A helical surface poses a particular problem for recognition. Its backbone is largely occupied with its own hydrogen bonds, so a partner must work mainly with side chains, covering the nonpolar ones without stranding charges away from water. The target here, a bacterial four-helix bundle protein, presents both kinds close together, and the partner is a 77-residue minibinder. All structures and binding effects described here are predicted by computation, not measured in a laboratory.

Target sequence: MPFLALDLSLDLIRGLRPTIELLRRKSPRLRRQLEDSLAGIVQNVCEGSGRAGGDRPQLYRIGLGSLREVNGILLAAVAFGWLAEAPMAAERDRLGAILFGLQRR

Starting binder sequence: DAKEILRKLVEIYKDFSPEDKEEIEDRMVNLIASTAIGEGDAAKVVKEAKEVVPPSVLEKAKKKIAELEARRAELAQ

In silico complex, binder last:
Amino acid sequence: MPFLALDLSLDLIRGLRPTIELLRRKSPRLRRQLEDSLAGIVQNVCEGSGRAGGDRPQLYRIGLGSLREVNGILLAAVAFGWLAEAPMAAERDRLGAILFGLQRR
Amino acid sequence: DAKEILRKLVEIYKDFSPEDKEEIEDRMVNLIASTAIGEGDAAKVVKEAKEVVPPSVLEKAKKKIAELEARRAELAQ
């Protein structure tokens, strides 16, 4: 599960490149926040997969929080009318379910 | 693989508080629905999910799929 979370996190970044580019023009602030949140998912998932003991669930919990930020930014872009729908819903749901399971351990 | 993730969520479901069980159910529903929409073959995804999840989760997922399909049809106009 942890390496699947990393793979999905990287897939999410790759798939959101068009949205990142769109936000470069529409809202540089939201673009930076989106990039920072995506990087935060990867950083916490990588660190969680490399640790043993009690710190691992907390790292995955932080990663889940970063994913919630990503979801919020995408919903904001939809509300502003820049996107018709929030992209990559299946991948975001898969990653969220994995991180939720991991953070409970 | 969505099916494997669903199995893991069902496995942990039994041991959690009522509040956490509700969130696990919501995550199962959302995962089934978004996968069905993303793969474009809702009947296949629903059939596979039926093997794994409780009927109540499956029925909620079917309702969510119908809602999302209707929204996508509206956006296509």

## Design 1: A2L

Here A2L, in the binder's first helix, greatly raises predicted binding. The starting binder cannot be placed on the target with confidence, and L2 in the variant makes no lasting target contact, so direct contacts do not explain the gain. The leucine may act by steadying the binder's own fold. This design becomes the current lead.

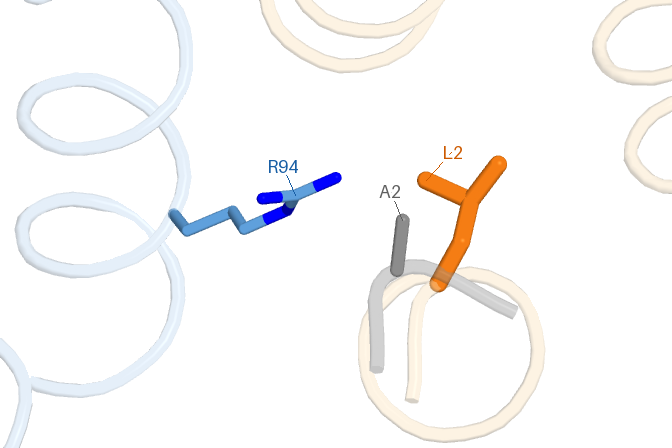
A2L is shown with target R94, with the old side chain in gray, the new one in orange and the target in blue. The close-ups each come from a single predicted structure, whose polar contacts are dashed; the description keeps to bonds found in a majority of the models.

## Design 2: E23Y, I24L and L31Q

Once E23Y, I24L and L31Q are made in the second helix, the binder is expected to grip far more loosely than the current lead. In the lead, E23 forms a salt bridge with target R68, both E23 and I24 lie against target F100, and L31 rests on target D93 and R94. The variant has no reliable binding mode. Losing a charge pair and making a nonpolar contact polar could both hurt, but the three effects cannot be separated.

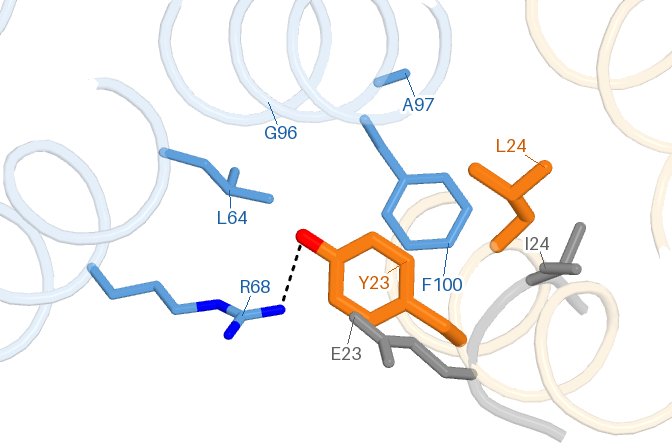
E23Y and I24L are shown with target R68, A97 and F100.

## Design 3: E4W

Against the current lead, the E4W variant loses heavily on predicted affinity. E4, in the first helix, touches target M1, whereas the tryptophan variant cannot be docked convincingly. So modest a contact hardly explains a loss this large.

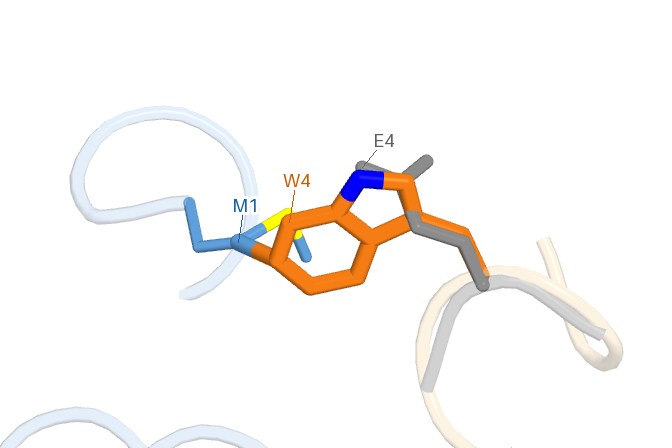
E4W is shown with target M1.

## Design 4: I5W

The I5W variant is predicted to bind much more weakly than the current lead. From the first helix, I5 fits against target R94 and I98. With tryptophan there, no well-defined complex emerges, perhaps because the rigid indole needs more room than these neighbors allow.

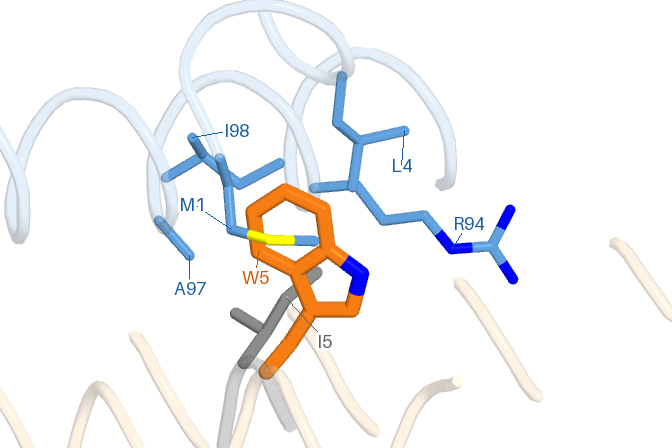
I5W is overlaid on the lead's pose, near target L4, R94 and I98.

## Design 5: R27M

Introducing R27M in the second helix gives far looser binding in the model. Binder R27 leans on target F100 but also lies near the like charge of target R68. Methionine removes that potential repulsion, yet leaves the binder's placement uncertain. The arginine apparently contributes more than its charge costs.

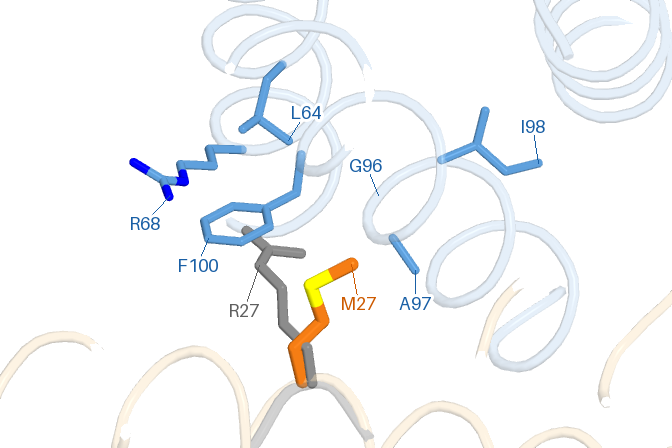
R27M is overlaid on the lead's pose, near target R68, G96 and F100.

## Design 6: F16Y, L31Y and S34L

The combination of F16Y, L31Y and S34L is classed as strongly affinity-reducing in the prediction. In the current lead, loop residue F16 meets target R104. On the second helix, L31 covers target D93 and R94, while S34 sits against target A89 and A90 and hydrogen-bonds to D93. The variant yields no dependable complex. All three side chains grow, which suggests crowding without showing where.

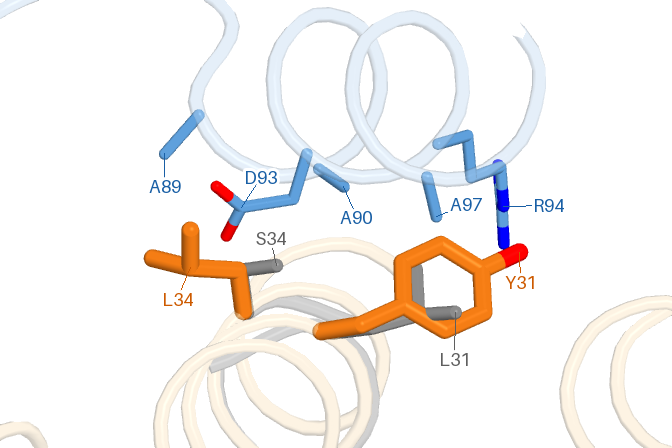
L31Y and S34L are overlaid on the lead's pose, near target A89, A90, D93 and R94.

## Design 7: S34Y

Here S34Y alone sharply lowers predicted binding. Serine is short enough to lie against target A89 and A90 while offering its hydroxyl to target D93. Tyrosine carries its hydroxyl beyond a whole ring, probably too far out to do the same, and the variant finds no clear seat on the target.

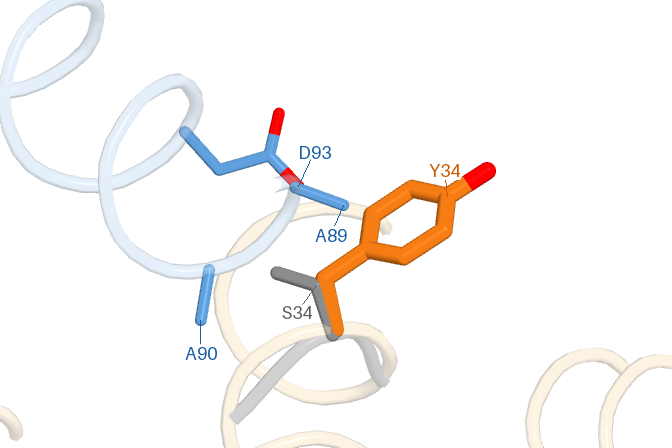
S34Y is overlaid on the lead's pose, beside target A89, A90 and D93.

## Design 8: S34W

With S34W, the binder is expected to hold the target much more loosely than the current lead does. Tryptophan removes the hydroxyl that bonds to target D93 and adds bulk opposite target A89 and A90. The bound arrangement is again unresolved, consistent with a close approach between the helices that leaves little room.

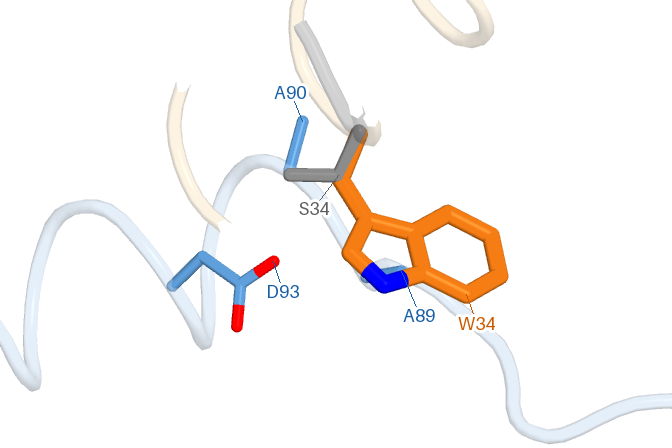
S34W is overlaid on the lead's pose, beside target A89, A90 and D93.

## Design 9: I24A

Against the current lead, the I24A variant wins on predicted affinity by a wide margin. I24, in the second helix, presses on target F100, which the alanine only grazes.

Contacts also shift along the first helix. Binder I5 gains target L4, binder L9 gains target A97, and binder Y13 hydrogen-bonds to the backbone of that alanine. Meanwhile binder E4, I5 and I12 lose their contacts with target M1, I98 and R104, respectively. A plausible reading is that less bulk beside the target's aromatic ring lets the binder settle more favorably. The current lead now carries A2L and I24A.

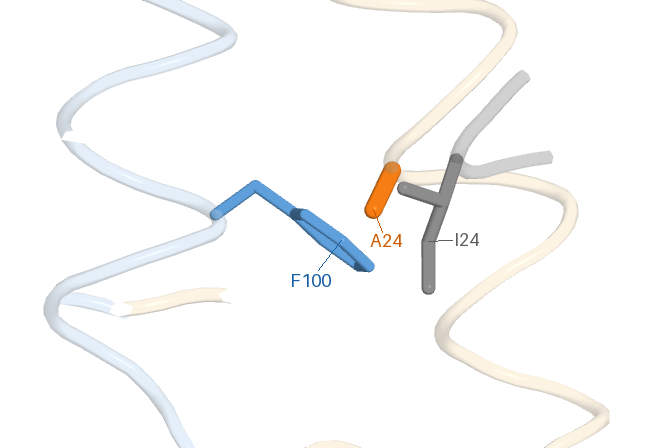
I24A is shown with target F100.

## Design 10: S34Y with alanine at position 24

On this background, the S34Y variant is predicted to bind far more weakly than the current lead. Binder S34 still touches target A89 and A90 and bonds to target D93, and tyrosine again leaves no credible bound structure. Trimming position 24 does not appear to make room at position 34.

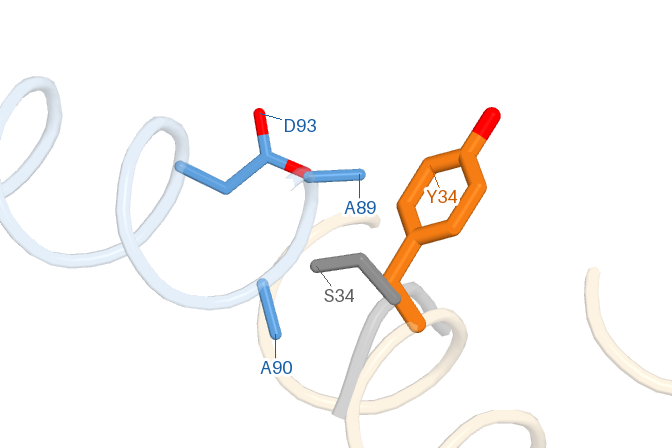
S34Y is shown with target A89, A90 and D93.

## Design 11: K8M, D15E and F16S

Introducing K8M, D15E and F16S together gives tighter modelled binding. In the first helix, K8 touches target M1, whereas M8 lies over target G101, where the absence of a side chain leaves the helix surface open. Binder D15 has no persistent partner, but the longer E15 forms a salt bridge with target R104. In the binder's loop, F16 covers target F100, G101 and R104, and S16 trades that packing for a hydrogen bond to R104.

Elsewhere, binder E4, I5 and L9 pick up target M1, I98 and F100, respectively. Binder I5 leaves target L4, binder I12 leaves target G101, and binder Y13 loses its bond to the target backbone. The gain belongs to the set as a whole, and all three substitutions join the current lead.

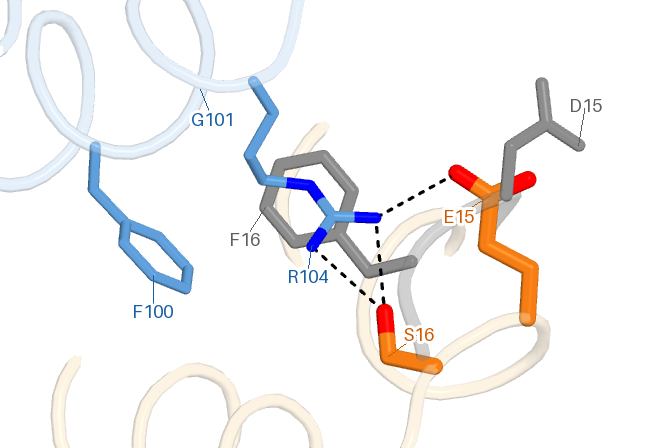
F16S and D15E are shown with target F100, G101 and R104.

## Design 12: E15D

The reversion E15D is computed to be roughly affinity-neutral. Aspartate, one methylene shorter, only brushes target R104 where glutamate forms a salt bridge. That bridge therefore seems unlikely to account for the preceding gain by itself. The current lead keeps E15.

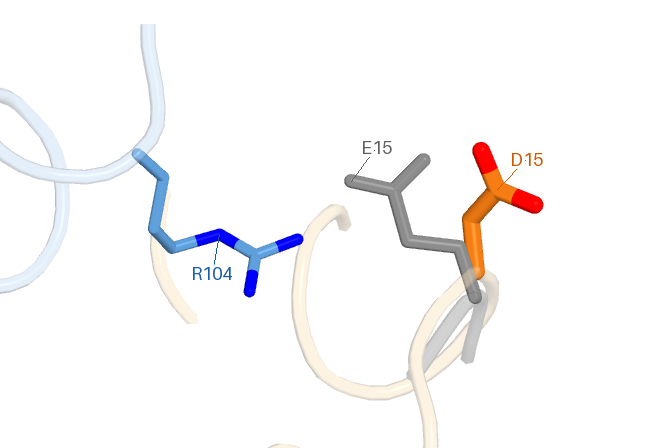
E15D is shown with target R104.

## Design 13: E15F

Here E15F keeps predicted binding about steady. The salt bridge to target R104 disappears and phenylalanine finds no stable partner, although binder D20 gains a contact with target F100. Water competes well for exposed charges, which may explain why this ion pair is dispensable. The current lead is unchanged.

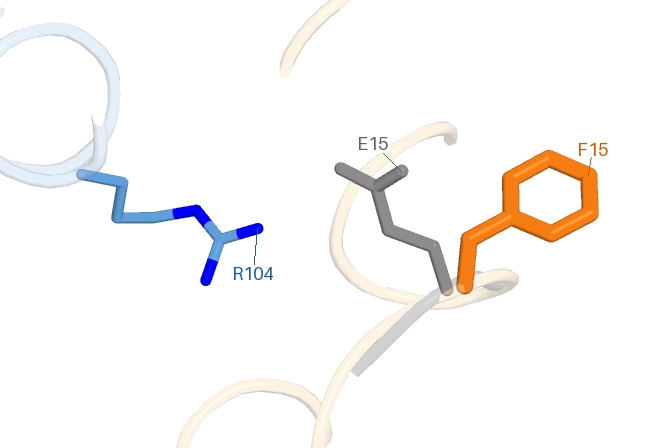
E15F is shown with target R104.

## Design 14: E67K

Once E67K is made, the binder is expected to grip about as tightly as the current lead. This position lies in the fourth helix, and neither side chain keeps contact with the target, which probably explains why reversing the charge matters so little. The substitution is not retained.

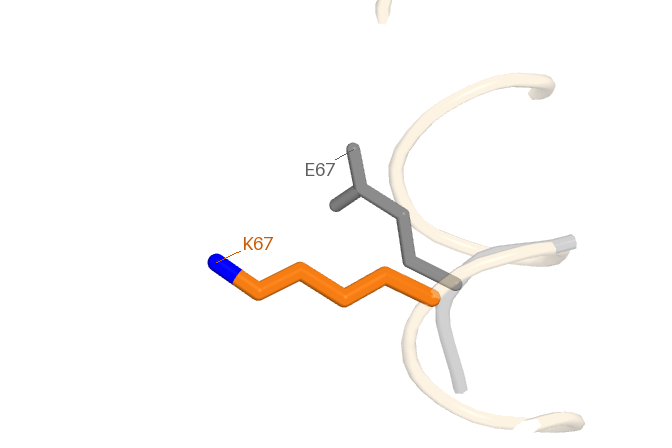
E67K is shown with no target residue close enough to draw.

## Design 15: R27L

Against the current lead, the R27L variant loses on predicted affinity. In this lead, R27 lies along target G96 and F100 and hydrogen-bonds to the G96 backbone, despite the nearby target R68. Leucine touches target A97 and F100, but its side chain cannot donate a hydrogen bond. As with methionine, nonpolar character seems an incomplete replacement for arginine's reach and polar tip.

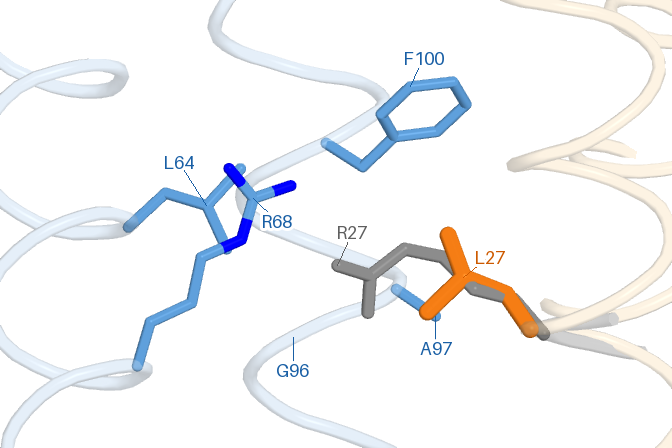
R27L is shown with target R68, G96, A97 and F100.

## Design 16: R27D, N30D and A42L

The variant with R27D, N30D and A42L is predicted to bind much more weakly than the current lead. In the lead, R27 engages target G96 and F100, N30 just reaches target D93, and A42 in the third helix has no regular target contact. The variant has no trustworthy bound geometry. Aspartate lacks arginine's reach at position 27 and might repel target D93 from position 30, but no single substitution can be blamed.

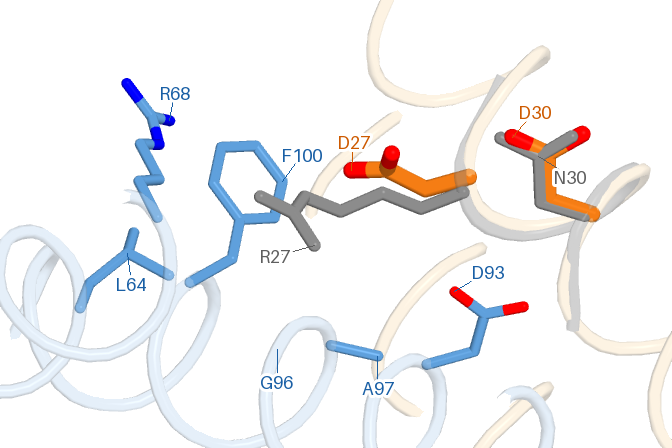
R27D and N30D are overlaid on the lead's pose, near target R68, D93, G96 and F100.

## Design 17: L9I

Introducing L9I in the first helix loosens modelled binding. Both isomers contact target A97 and F100, and binder I5, M8 and I12 even gain contacts with target M1, I98 and G101, respectively. The contacts thus do not explain the loss. Isoleucine branches nearer the backbone, which may suit the helix or the local fit less well.

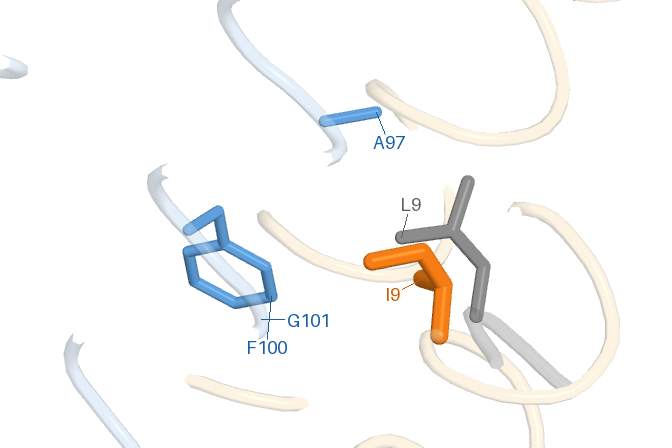
L9I is shown with target A97, F100 and G101.

## Design 18: R27S

R27S is classed as affinity-reducing in the prediction. Serine makes only glancing contact with target A97, giving up arginine's packing against target G96 and F100 and its backbone hydrogen bond. Polarity without length appears insufficient here, and the current lead keeps R27.

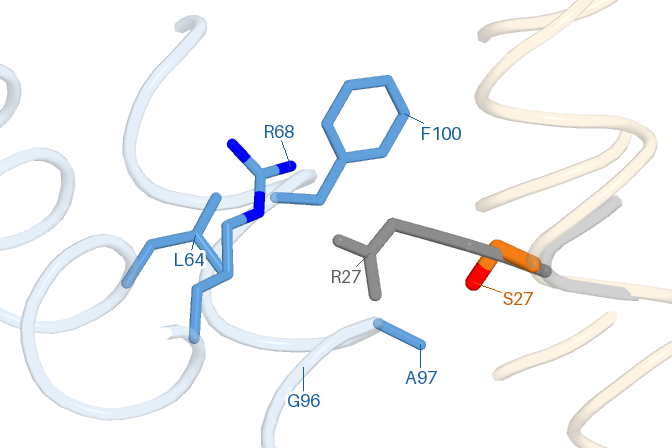
R27S is shown with target R68, G96, A97 and F100.

## What the target asks of a binder

The best of the series is design 11, which carries A2L, K8M, D15E, F16S and I24A and is predicted to bind far better than the starting sequence, through a confidently modelled interface.

Its sequence: DLKEILRMLVEIYKESSPEDKEEAEDRMVNLIASTAIGEGDAAKVVKEAKEVVPPSVLEKAKKKIAELEARRAELAQ

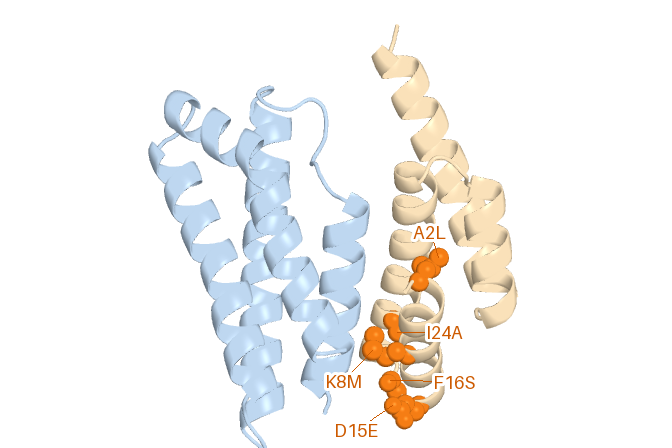
The whole complex is shown with the target in pale blue, the binder in pale orange and the side chains that differ from the start as orange spheres.

The predictions favor a nonpolar face on the binder's first helix, where I5, M8, L9 and I12 cover the target helix from R94 to R104. Leucine is preferred to isoleucine at position 9. On the second helix, they favor a small alanine at 24 beside target F100, an arginine at 27 that reaches the target G96 backbone, and a compact serine at 34 that bonds to target D93. Binder L31 adds packing, though it is never varied alone. Leucine at position 2 helps without a steady target contact.

Polar contacts surround this core. Binder E23 pairs with target R68, binder E39 with target R94, and binder R72 with target E85, while binder E15, S16 and D20 converge on target R104. Of these, only position 15 is varied in isolation, and it tolerates the loss of its salt bridge.

The predictions disfavor tryptophan at binder positions 4 and 5, large aromatic side chains at 34, and every tested replacement for R27, even those that remove its like-charge encounter with target R68.